The target was a putative anti-sigma regulatory factor, a serine/threonine protein kinase from Desulfonatronovibrionaceae, and the sequence used may represent a single domain. Its binding site combined an N-terminal strand, the helix beside it and part of the C-terminal tail.

Target sequence: MLQLILKDTVTPCRARMIARGVKAFLDTFVTSDVLFDIELVLTESCNNAALHAYQGLPGELEIKLDIVENEQVGLQVRDWGREFQCPWTLPDNNQESGRGIYIMRQVMHTFDYSRVEDSNVFSFTKKVEPEQWKECI

Starting minibinder, 71 residues: SAAMELASRIALALKNGREYEKVPLIDDDGEPAIIDKWLIFKGPPGSTPEELAEIRRRYYEAFLRRLREQQ

Modelled complex:
Amino acid sequence: MLQLILKDTVTPCRARMIARGVKAFLDTFVTSDVLFDIELVLTESCNNAALHAYQGLPGELEIKLDIVENEQVGLQVRDWGREFQCPWTLPDNNQESGRGIYIMRQVMHTFDYSRVEDSNVFSFTKKVEPEQWKECI
Amino acid sequence: SAAMELASRIALALKNGREYEKVPLIDDDGEPAIIDKWLIFKGPPGSTPEELAEIRRRYYEAFLRRLREQQ
Repeated sequence: MLQLILKDTVTPCRARMIARGVKAFLDTFVTSDVLFDIELVLTESCNNAALHAYQGLPGELEIKLDIVENEQVGLQVRDWGREFQCPWTLPDNNQESGRGIYIMRQVMHTFDYSRVEDSNVFSFTKKVEPEQWKECI
Repeated sequence: SAAMELASRIALALKNGREYEKVPLIDDDGEPAIIDKWLIFKGPPGSTPEELAEIRRRYYEAFLRRLREQQ
């Protein structure tokens, strides 16, 4: 098991680069189908921080990555911006605000949002089957 | 690319054994992407410094092997 904690300043311009950088690091350990889901979730979460929480202004972002060898990859994305109104109920087909959250919930095994100490915390896990690991660590 | 450079700097931080590190880089638009921020690595609960160093070394070596295989 290894936990990586990355702290950086996020902007709309940098959100994609940060997500792609973490994905490029993970490319060492897991197959592309896992990476696709991880990149999707990281990109959406970093964009939510940049555009929603900070409204396009620079703000602090914290990413925790948990590599649990032969079991799963865990992610946590934390920002200190405005409280995110997370729709825990599924959209009733007329709401667009929940589509990013809905997609993230579909591609991850677990998804959680909480407001903690003036911060937004999004937590995700992705189970990674034995054949989806590239390296024995 | 900026994404691969960030990945390489994460791996270098694993090698150097730092619990935090500034990771400066330039994004694809030529702007500073990371300014005076840091990386932290943790192992399983109760890990000794020596155990964590071994974990970091294994991950770094795996990264290097993959990078060489992609050439």

All structures and binding outcomes described here were computed, not measured in experiments.

In the starting model, the binder's first helix lay against the target helix from Met17 to Phe25. Its second strand paired with the target's N-terminal strand, and its second helix reached target Thr28, Phe29 and the tail. Each mutant was made from the best design at that point, called the incumbent, and compared with it.

## Mutant 1: D29E, K42S

D29E with K42S seemed to leave predicted affinity intact. Binder Ser42 kept the backbone hydrogen bond to target Gln3 and exchanged the lysine's packing on target Ile5 for a further hydrogen bond to Gln3. Neither acid at loop position 29 engaged the target steadily. The starting design was retained.

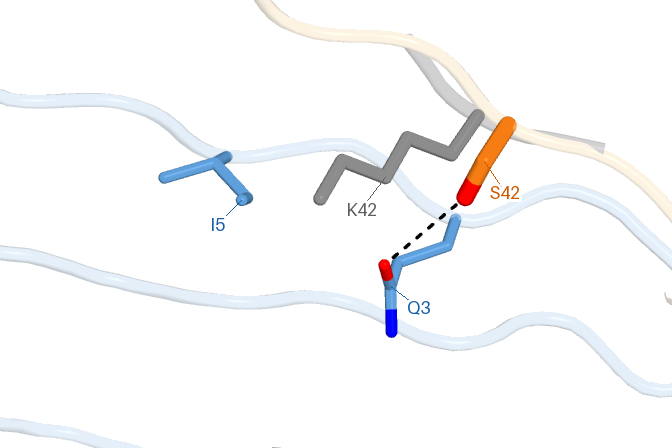
K42S is shown beside target Gln3 and Ile5, with the old side chain gray, the new one orange and target residues blue. Throughout, dashed lines are the polar contacts of just the one model drawn; the text goes by what most predictions agree on, which may be fewer bonds.

## Mutant 2: S1D, L39I

After S1D and L39I, the binder showed a predicted gain in affinity. Its new Asp1 formed a salt bridge with target Arg20, where serine had made no lasting contact. On the second strand, Ile39 kept target Leu6 but released target Leu4. The first helix also packed more widely, binder Leu6 reaching target Leu6 and Ile18, and binder Ile10 reaching target Val22. Either charge pairing or nonpolar packing could have contributed, and both edits entered the incumbent.

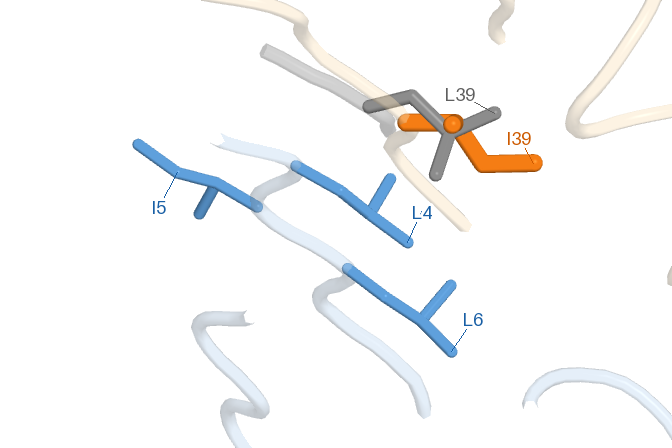
L39I is shown with target Leu4, Ile5 and Leu6.

## Mutant 3: A2P, D29E

In modelled binding, the A2P and D29E mutant was essentially unchanged. Pro2, at the start of the first helix where proline is readily accommodated, rested on target Met17, which alanine had only grazed. Binder Glu29 remained unengaged, and binder Ile10 lost target Val22. Neither edit was kept.

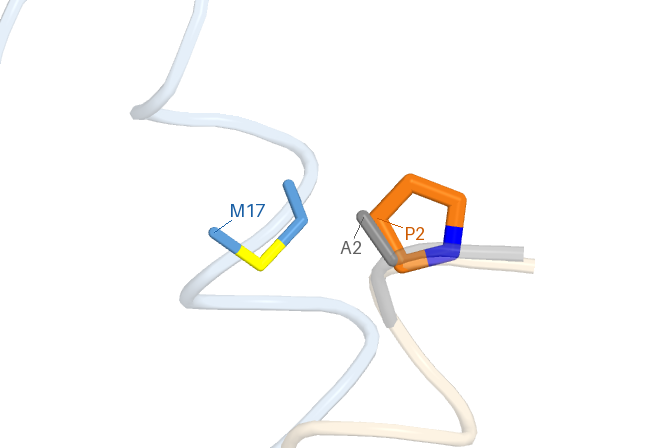
A2P is shown beside target Met17.

## Mutant 4: I40L, K42E

The modelled interface after I40L and K42E was plausibly as stable as before, so the incumbent stood. These strand positions preserved their backbone hydrogen bonds to target Ile5 and Gln3, although Glu42 lacked the lysine's packing on Ile5. Pairing through the main chain probably explained the tolerance.

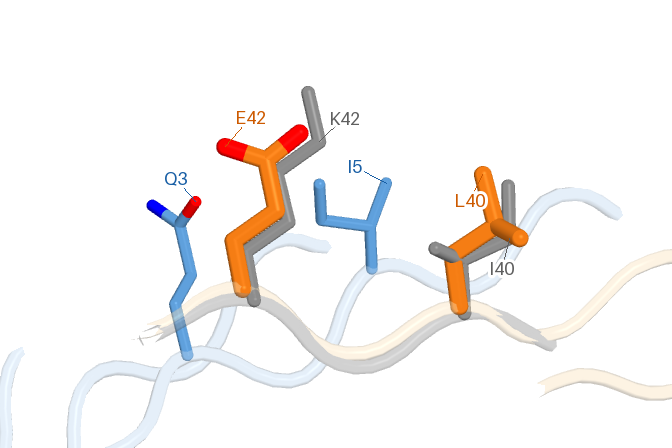
K42E and I40L are shown opposite target Gln3 and Ile5.

## Mutant 5: L6E, I35Y, F63V

In this binder, L6E, I35Y and F63V greatly reduced predicted binding and were discarded. No reliable bound arrangement emerged. Binder Leu6 had nestled among target Leu6, Met17, Ile18 and Gly21, while binder Ile35 and Phe63 had touched target Thr9 and Thr28, respectively. Burying glutamate in that nonpolar patch was probably costly, though its effect was not isolated.

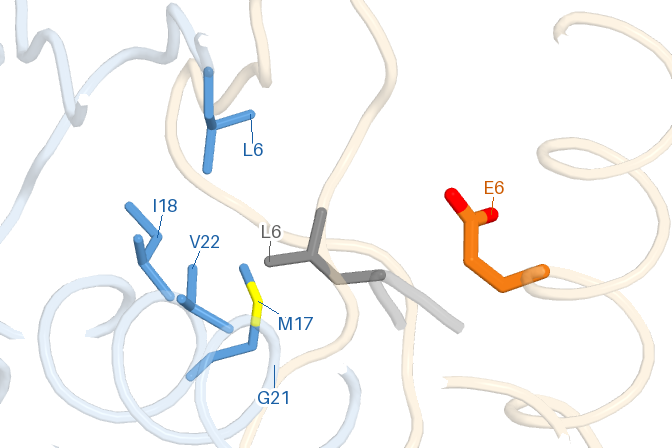
L6E is laid onto the incumbent's pose among target Leu6, Met17, Ile18, Gly21 and Val22.

## Mutant 6: L6N, W38F, R65L

L6N, W38F and R65L seemed to diminish predicted affinity sharply, and the incumbent remained. The mutant could not be placed with confidence. Asparagine brought a polar amide to the same nonpolar patch, and Leu65 could not reproduce the arginine's salt bridge to target Glu135. Binder Trp38 had bonded to target Lys7 through its backbone, which phenylalanine could in principle also do.

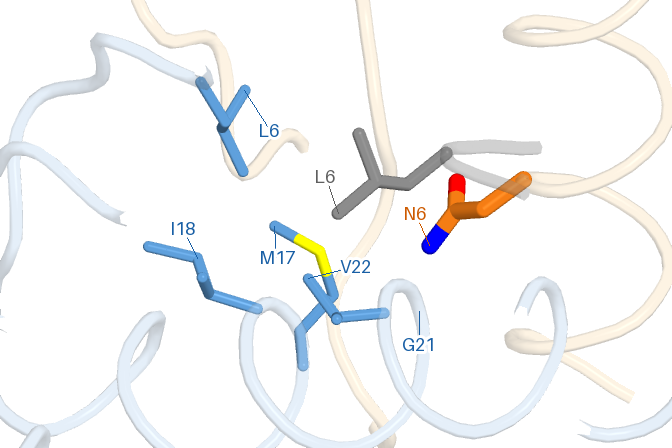
L6N is superimposed on the incumbent's pose near target Leu6, Met17, Ile18, Gly21 and Val22.

## Mutant 7: L14V, W38L, R66N

After L14V, W38L and R66N, predicted affinity was on a par with the incumbent's. Binder position 14 moved from target Phe25 to Leu2, and position 38 traded its backbone bond with target Lys7 for packing on target Leu6. Binder Asn66 hydrogen-bonded to target Asp27 and removed a positive charge near target Lys134. Gains and losses may have cancelled, and nothing was adopted.

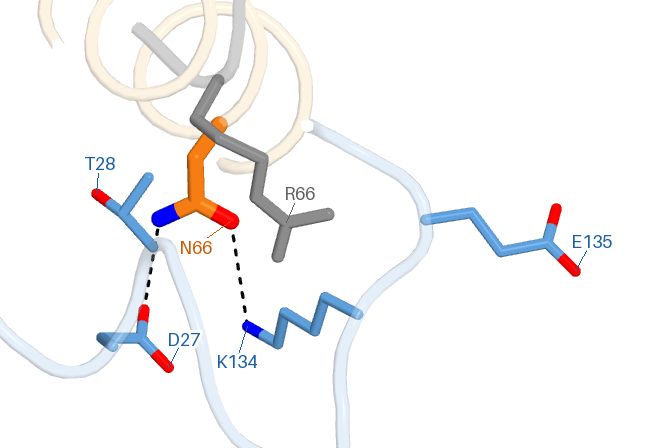
R66N is shown with target Asp27, Thr28, Lys134 and Glu135.

## Mutant 8: D28P, R66G

In computed binding, the D28P and R66G mutant was about level with the incumbent, which stayed. Binder loop residue 28, previously marginal, now met target Cys13. Gly66 gave up the arginine's packing on target Thr28 and Lys134 but also its like-charge proximity to that lysine, perhaps an even exchange.

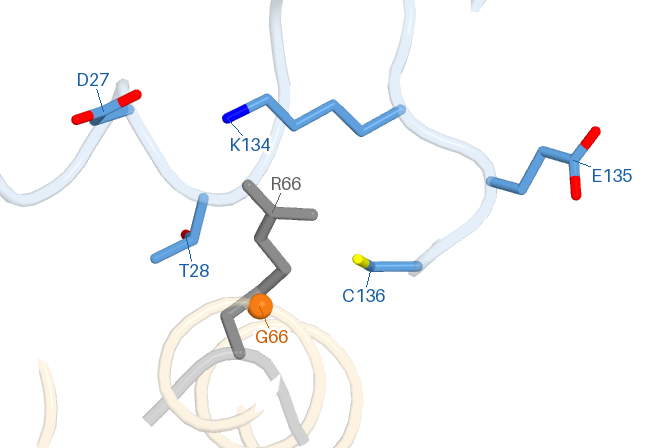
R66G is shown near target Asp27, Thr28, Lys134, Glu135 and Cys136.

## Mutant 9: L25M, Y59K

The modelled interface after L25M and Y59K was plausibly far less stable, and both edits were dropped. No dependable pose was found. Binder Leu25 had leaned on target Arg14, while Tyr59, on the second helix, had fitted among target Leu2, Phe29, Ile67 and Ile137 and hydrogen-bonded to target Glu69. Lysine might complement that acid, but probably could not replace the ring's broad packing surface.

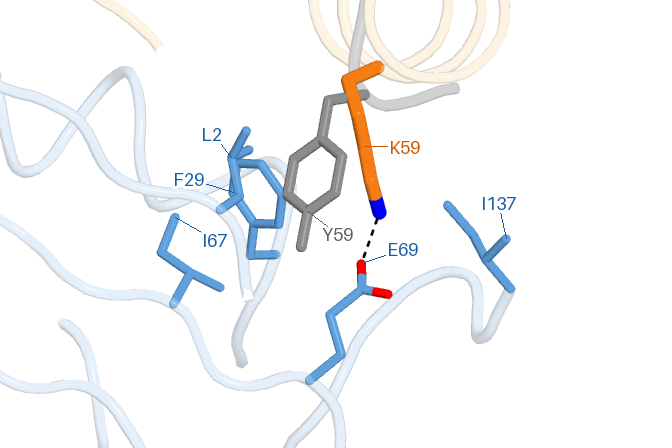
Y59K is shown among target Leu2, Phe29, Ile67, Glu69 and Ile137.

## Mutant 10: D28L, F63T

D28L and F63T severely reduced predicted binding and were not kept. The bound geometry became uncertain. Binder Asp28 had only brushed the target, and binder Phe63 had lain against target Thr28. These modest contacts did not explain so large a loss, although the ring may also have supported the binder's own fold.

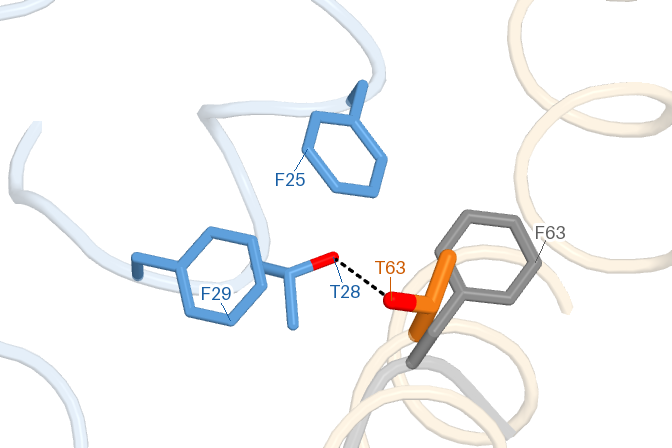
F63T is shown beside target Phe25, Thr28 and Phe29.

## Mutant 11: A2P, K37V, L67R

A2P, K37V and L67R seemed to enhance predicted affinity greatly, and all three entered the incumbent. On the binder's second strand, Lys37 had touched target Leu6 and Asp8 while lying close to the positive target Arg14. Valine, which favors strands, kept the leucine contact without that repulsion. Binder Pro2 settled on target Met17, and position 67 remained without a steady partner.

The pose also shifted. Binder Trp38 now paired with target Ile5, binder Ile40 with target Gln3, and binder Lys42 with target Met1, a slide of two residues. The first helix gained contacts with target Leu2, Ala24 and Phe25 while losing others, including Gly21 and Val22. Since A2P had been neutral alongside D29E, relief of repulsion by K37V was an attractive explanation, but no mutant isolated it.

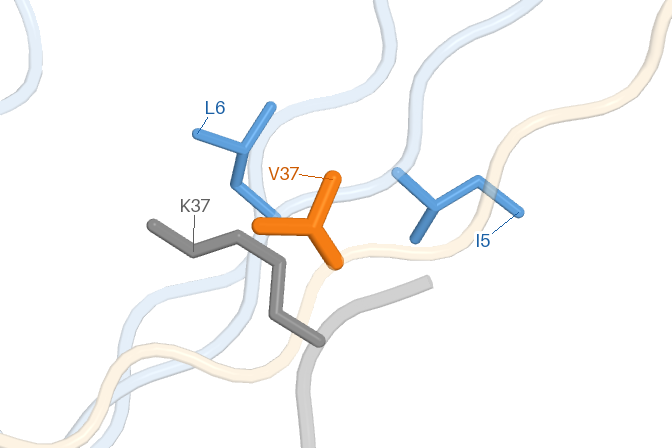
K37V is shown near target Ile5 and Leu6, with the previous binder laid onto the new pose.

## Mutant 12: R58Y, A62M, F63Q

After R58Y, A62M and F63Q, the binder showed a predicted loss in affinity, and the incumbent held. Along the second helix, Tyr58 engaged target Glu135, Cys136 and Ile137, and Gln63 hydrogen-bonded to target Thr28, both replacing glancing contacts. However, Met62 lost the alanine's fit against target Cys136, and binder Met4 and Ala11 released target Ala24 and Phe25. The new hydrogen bonds apparently did not compensate.

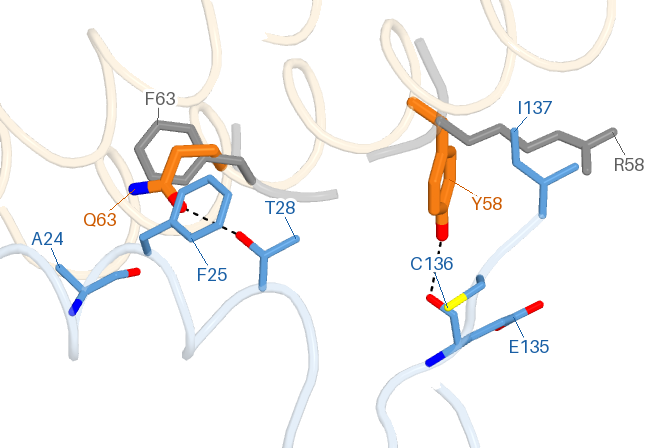
R58Y and F63Q are shown with target Ala24, Phe25, Thr28 and Glu135 to Ile137.

## Mutant 13: L25I, I34N, R65W

In predicted binding, the L25I, I34N and R65W mutant was little changed and was set aside. Binder Ile25 preserved the nonpolar contact with target Met17, position 34 still only skimmed target Asp8, and neither residue at position 65 held a contact. The edits thus appeared conservative or peripheral.

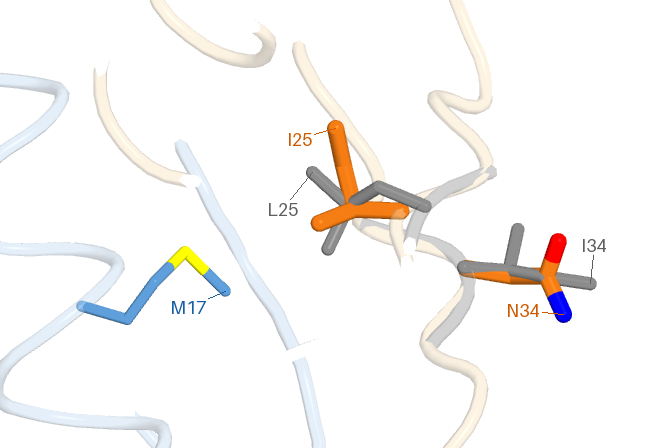
L25I and I34N are shown with target Met17.

## Mutant 14: D1L, I10Y

The computed interface after D1L and I10Y was plausibly much less stable, so the incumbent was retained. Binder Leu1 forfeited the salt bridge to target Arg20. On the first helix, Tyr10 kept the isoleucine's partners, target Leu4 and Phe25, and reached target Leu6, which binder Leu6 no longer touched. The larger, hydroxyl-bearing ring may have crowded this nonpolar groove.

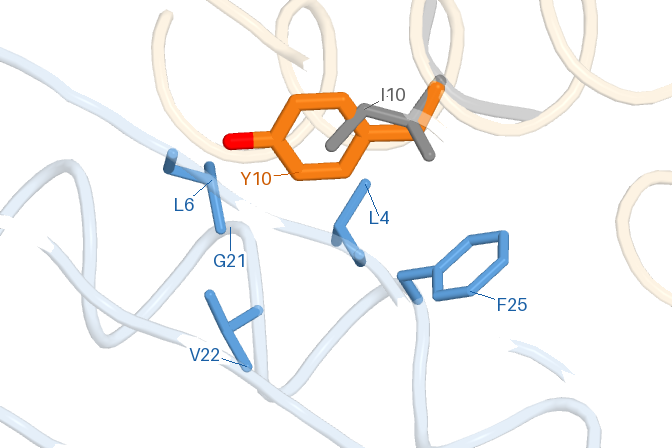
I10Y is shown among target Leu4, Leu6, Gly21, Val22 and Phe25.

## Mutant 15: L6V, A7Q, R66A

In this binder, L6V, A7Q and R66A strongly reduced predicted binding and were rejected. Binder Val6 scarcely reached target Leu6 and lost target Ile18. Binder Gln7 bonded to the backbone of target Ala24 but lost the alanine's contact with target Phe25, and Ala66 surrendered a salt bridge to target Asp27. Shortening one first-helix side chain while enlarging its neighbor probably spoiled the fit.

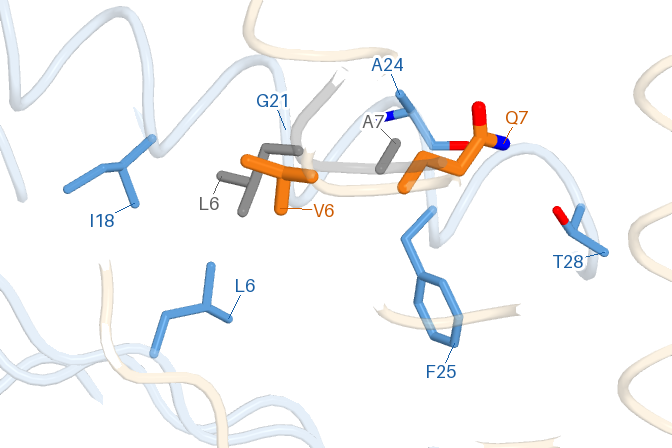
A7Q and L6V are shown with target Leu6, Ile18, Gly21, Ala24, Phe25 and Thr28.

## Mutant 16: I10Y, D27W, I35Q

I10Y, D27W and I35Q seemed to diminish predicted affinity greatly, and none was carried forward. Tyr10 again spread across the groove as binder Leu6 lost target Leu6. Binder Trp27 replaced a salt bridge to target Arg14 with packing on Arg14 and Met17. Binder Gln35 hydrogen-bonded to target Asp8 but abandoned target Leu6 and Ile18. Crowding, lost charge pairing and lost nonpolar contact could each have contributed.

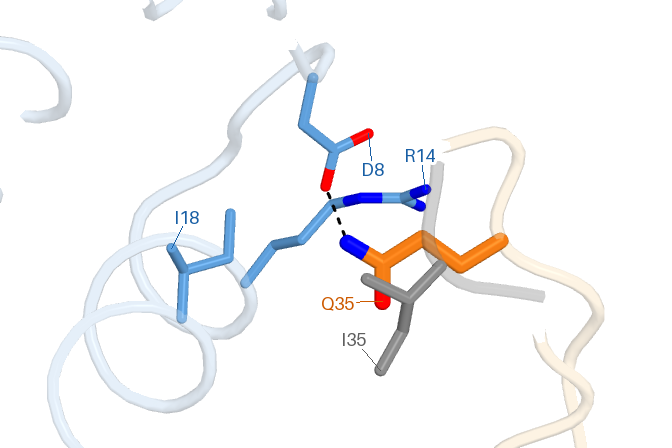
I35Q is shown near target Asp8, Arg14 and Ile18, with the incumbent laid onto the mutant's pose.

## Mutant 17: M4E, L25M, W38Y

After M4E, L25M and W38Y, the binder showed predicted parity with the incumbent, which remained. Binder Glu4 largely withdrew from target Ala24, while Met25 still covered target Met17. Tyr38 maintained the tryptophan's backbone bond and packing with target Ile5 and added target Lys7, suggesting that either ring could serve.

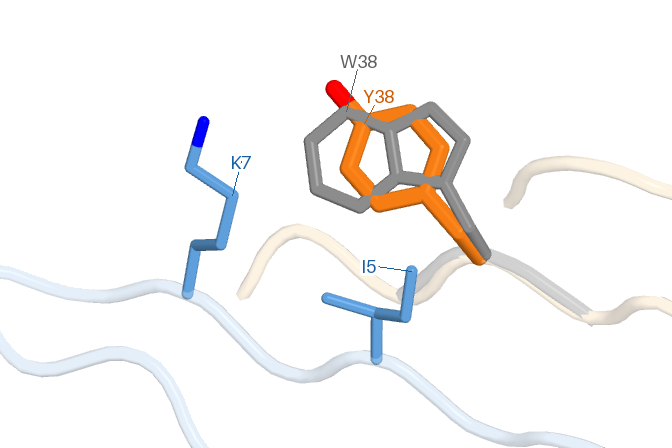
W38Y is shown beside target Ile5 and Lys7.

## Mutant 18: M4F, E61N

In modelled binding, the M4F and E61N mutant was effectively unchanged and was not adopted. Binder Phe4 lay on target Ala24 as methionine had, and position 61 stayed clear of the target. Position 4 appeared permissive, having also accepted glutamate.

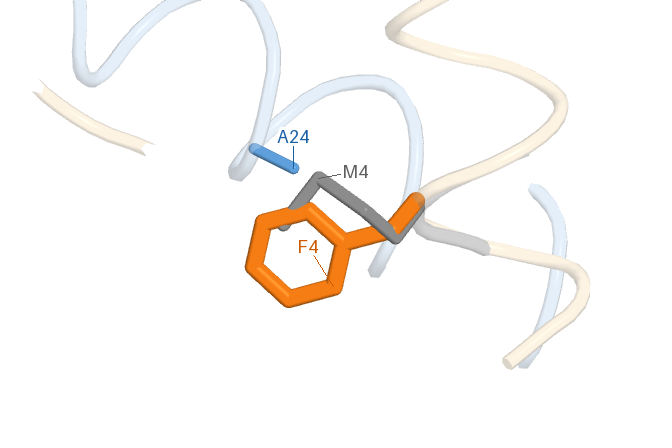
M4F is shown against target Ala24.

## Mutant 19: D1A, D29M, R66K

The predicted interface after D1A, D29M and R66K was plausibly as stable as before, leaving the incumbent in place. Binder Met29 still touched target Cys13, and Lys66 conserved the salt bridge to target Asp27. Binder Ala1 lost the bridge to target Arg20 without evident cost, suggesting that I10Y mattered more than that lost bridge in mutant 14.

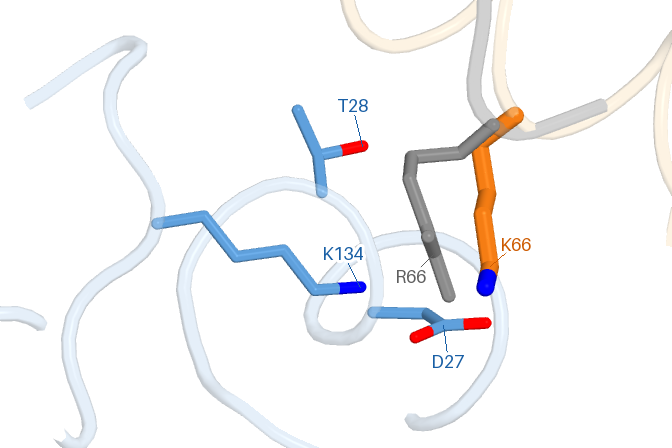
R66K is shown with target Asp27, Thr28 and Lys134.

## The final design and the target's preferences

The best design was mutant 11, which carried S1D, A2P, K37V, L39I and L67R and was predicted to bind far better than the start.

Final sequence: DPAMELASRIALALKNGREYEKVPLIDDDGEPAIIDVWIIFKGPPGSTPEELAEIRRRYYEAFLRRRREQQ

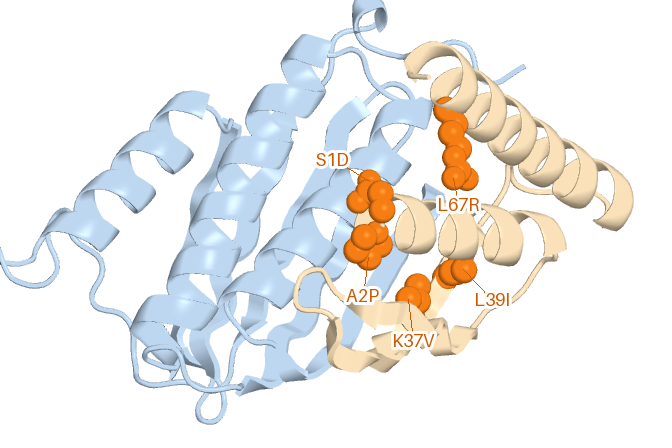
The final complex is shown with the target pale blue, the binder pale orange and side chains that differ from the start as orange spheres.

The predictions favored a closely fitted nonpolar first helix, with binder Leu6 against target Leu6 and Ile18, a small Ala7 against target Ala24 and Phe25, and Ile10 against target Leu4 and Phe25. Beside it, they favored a strand paired through its backbone with target Met1 to Lys7, presenting aliphatic side chains at binder positions 35, 37 and 39. The preferred design also kept aromatic Tyr59 near target Phe29 and Glu69, retained Phe63, and faced target Arg14 and Arg20 with acids. Binder positions 4, 29, 38, 42 and 66 tolerated varied chemistry.

The predictions disfavored mutants with polar or shorter residues at binder position 6, glutamine at 7 or 35, tyrosine at 10, or no aromatic ring at 59 or 63, and suggested avoiding positive charge near target Arg14. Because every mutant combined edits, these preferences remained inferences, best supported at positions 6, 10 and 63, where predicted losses recurred with different accompanying edits.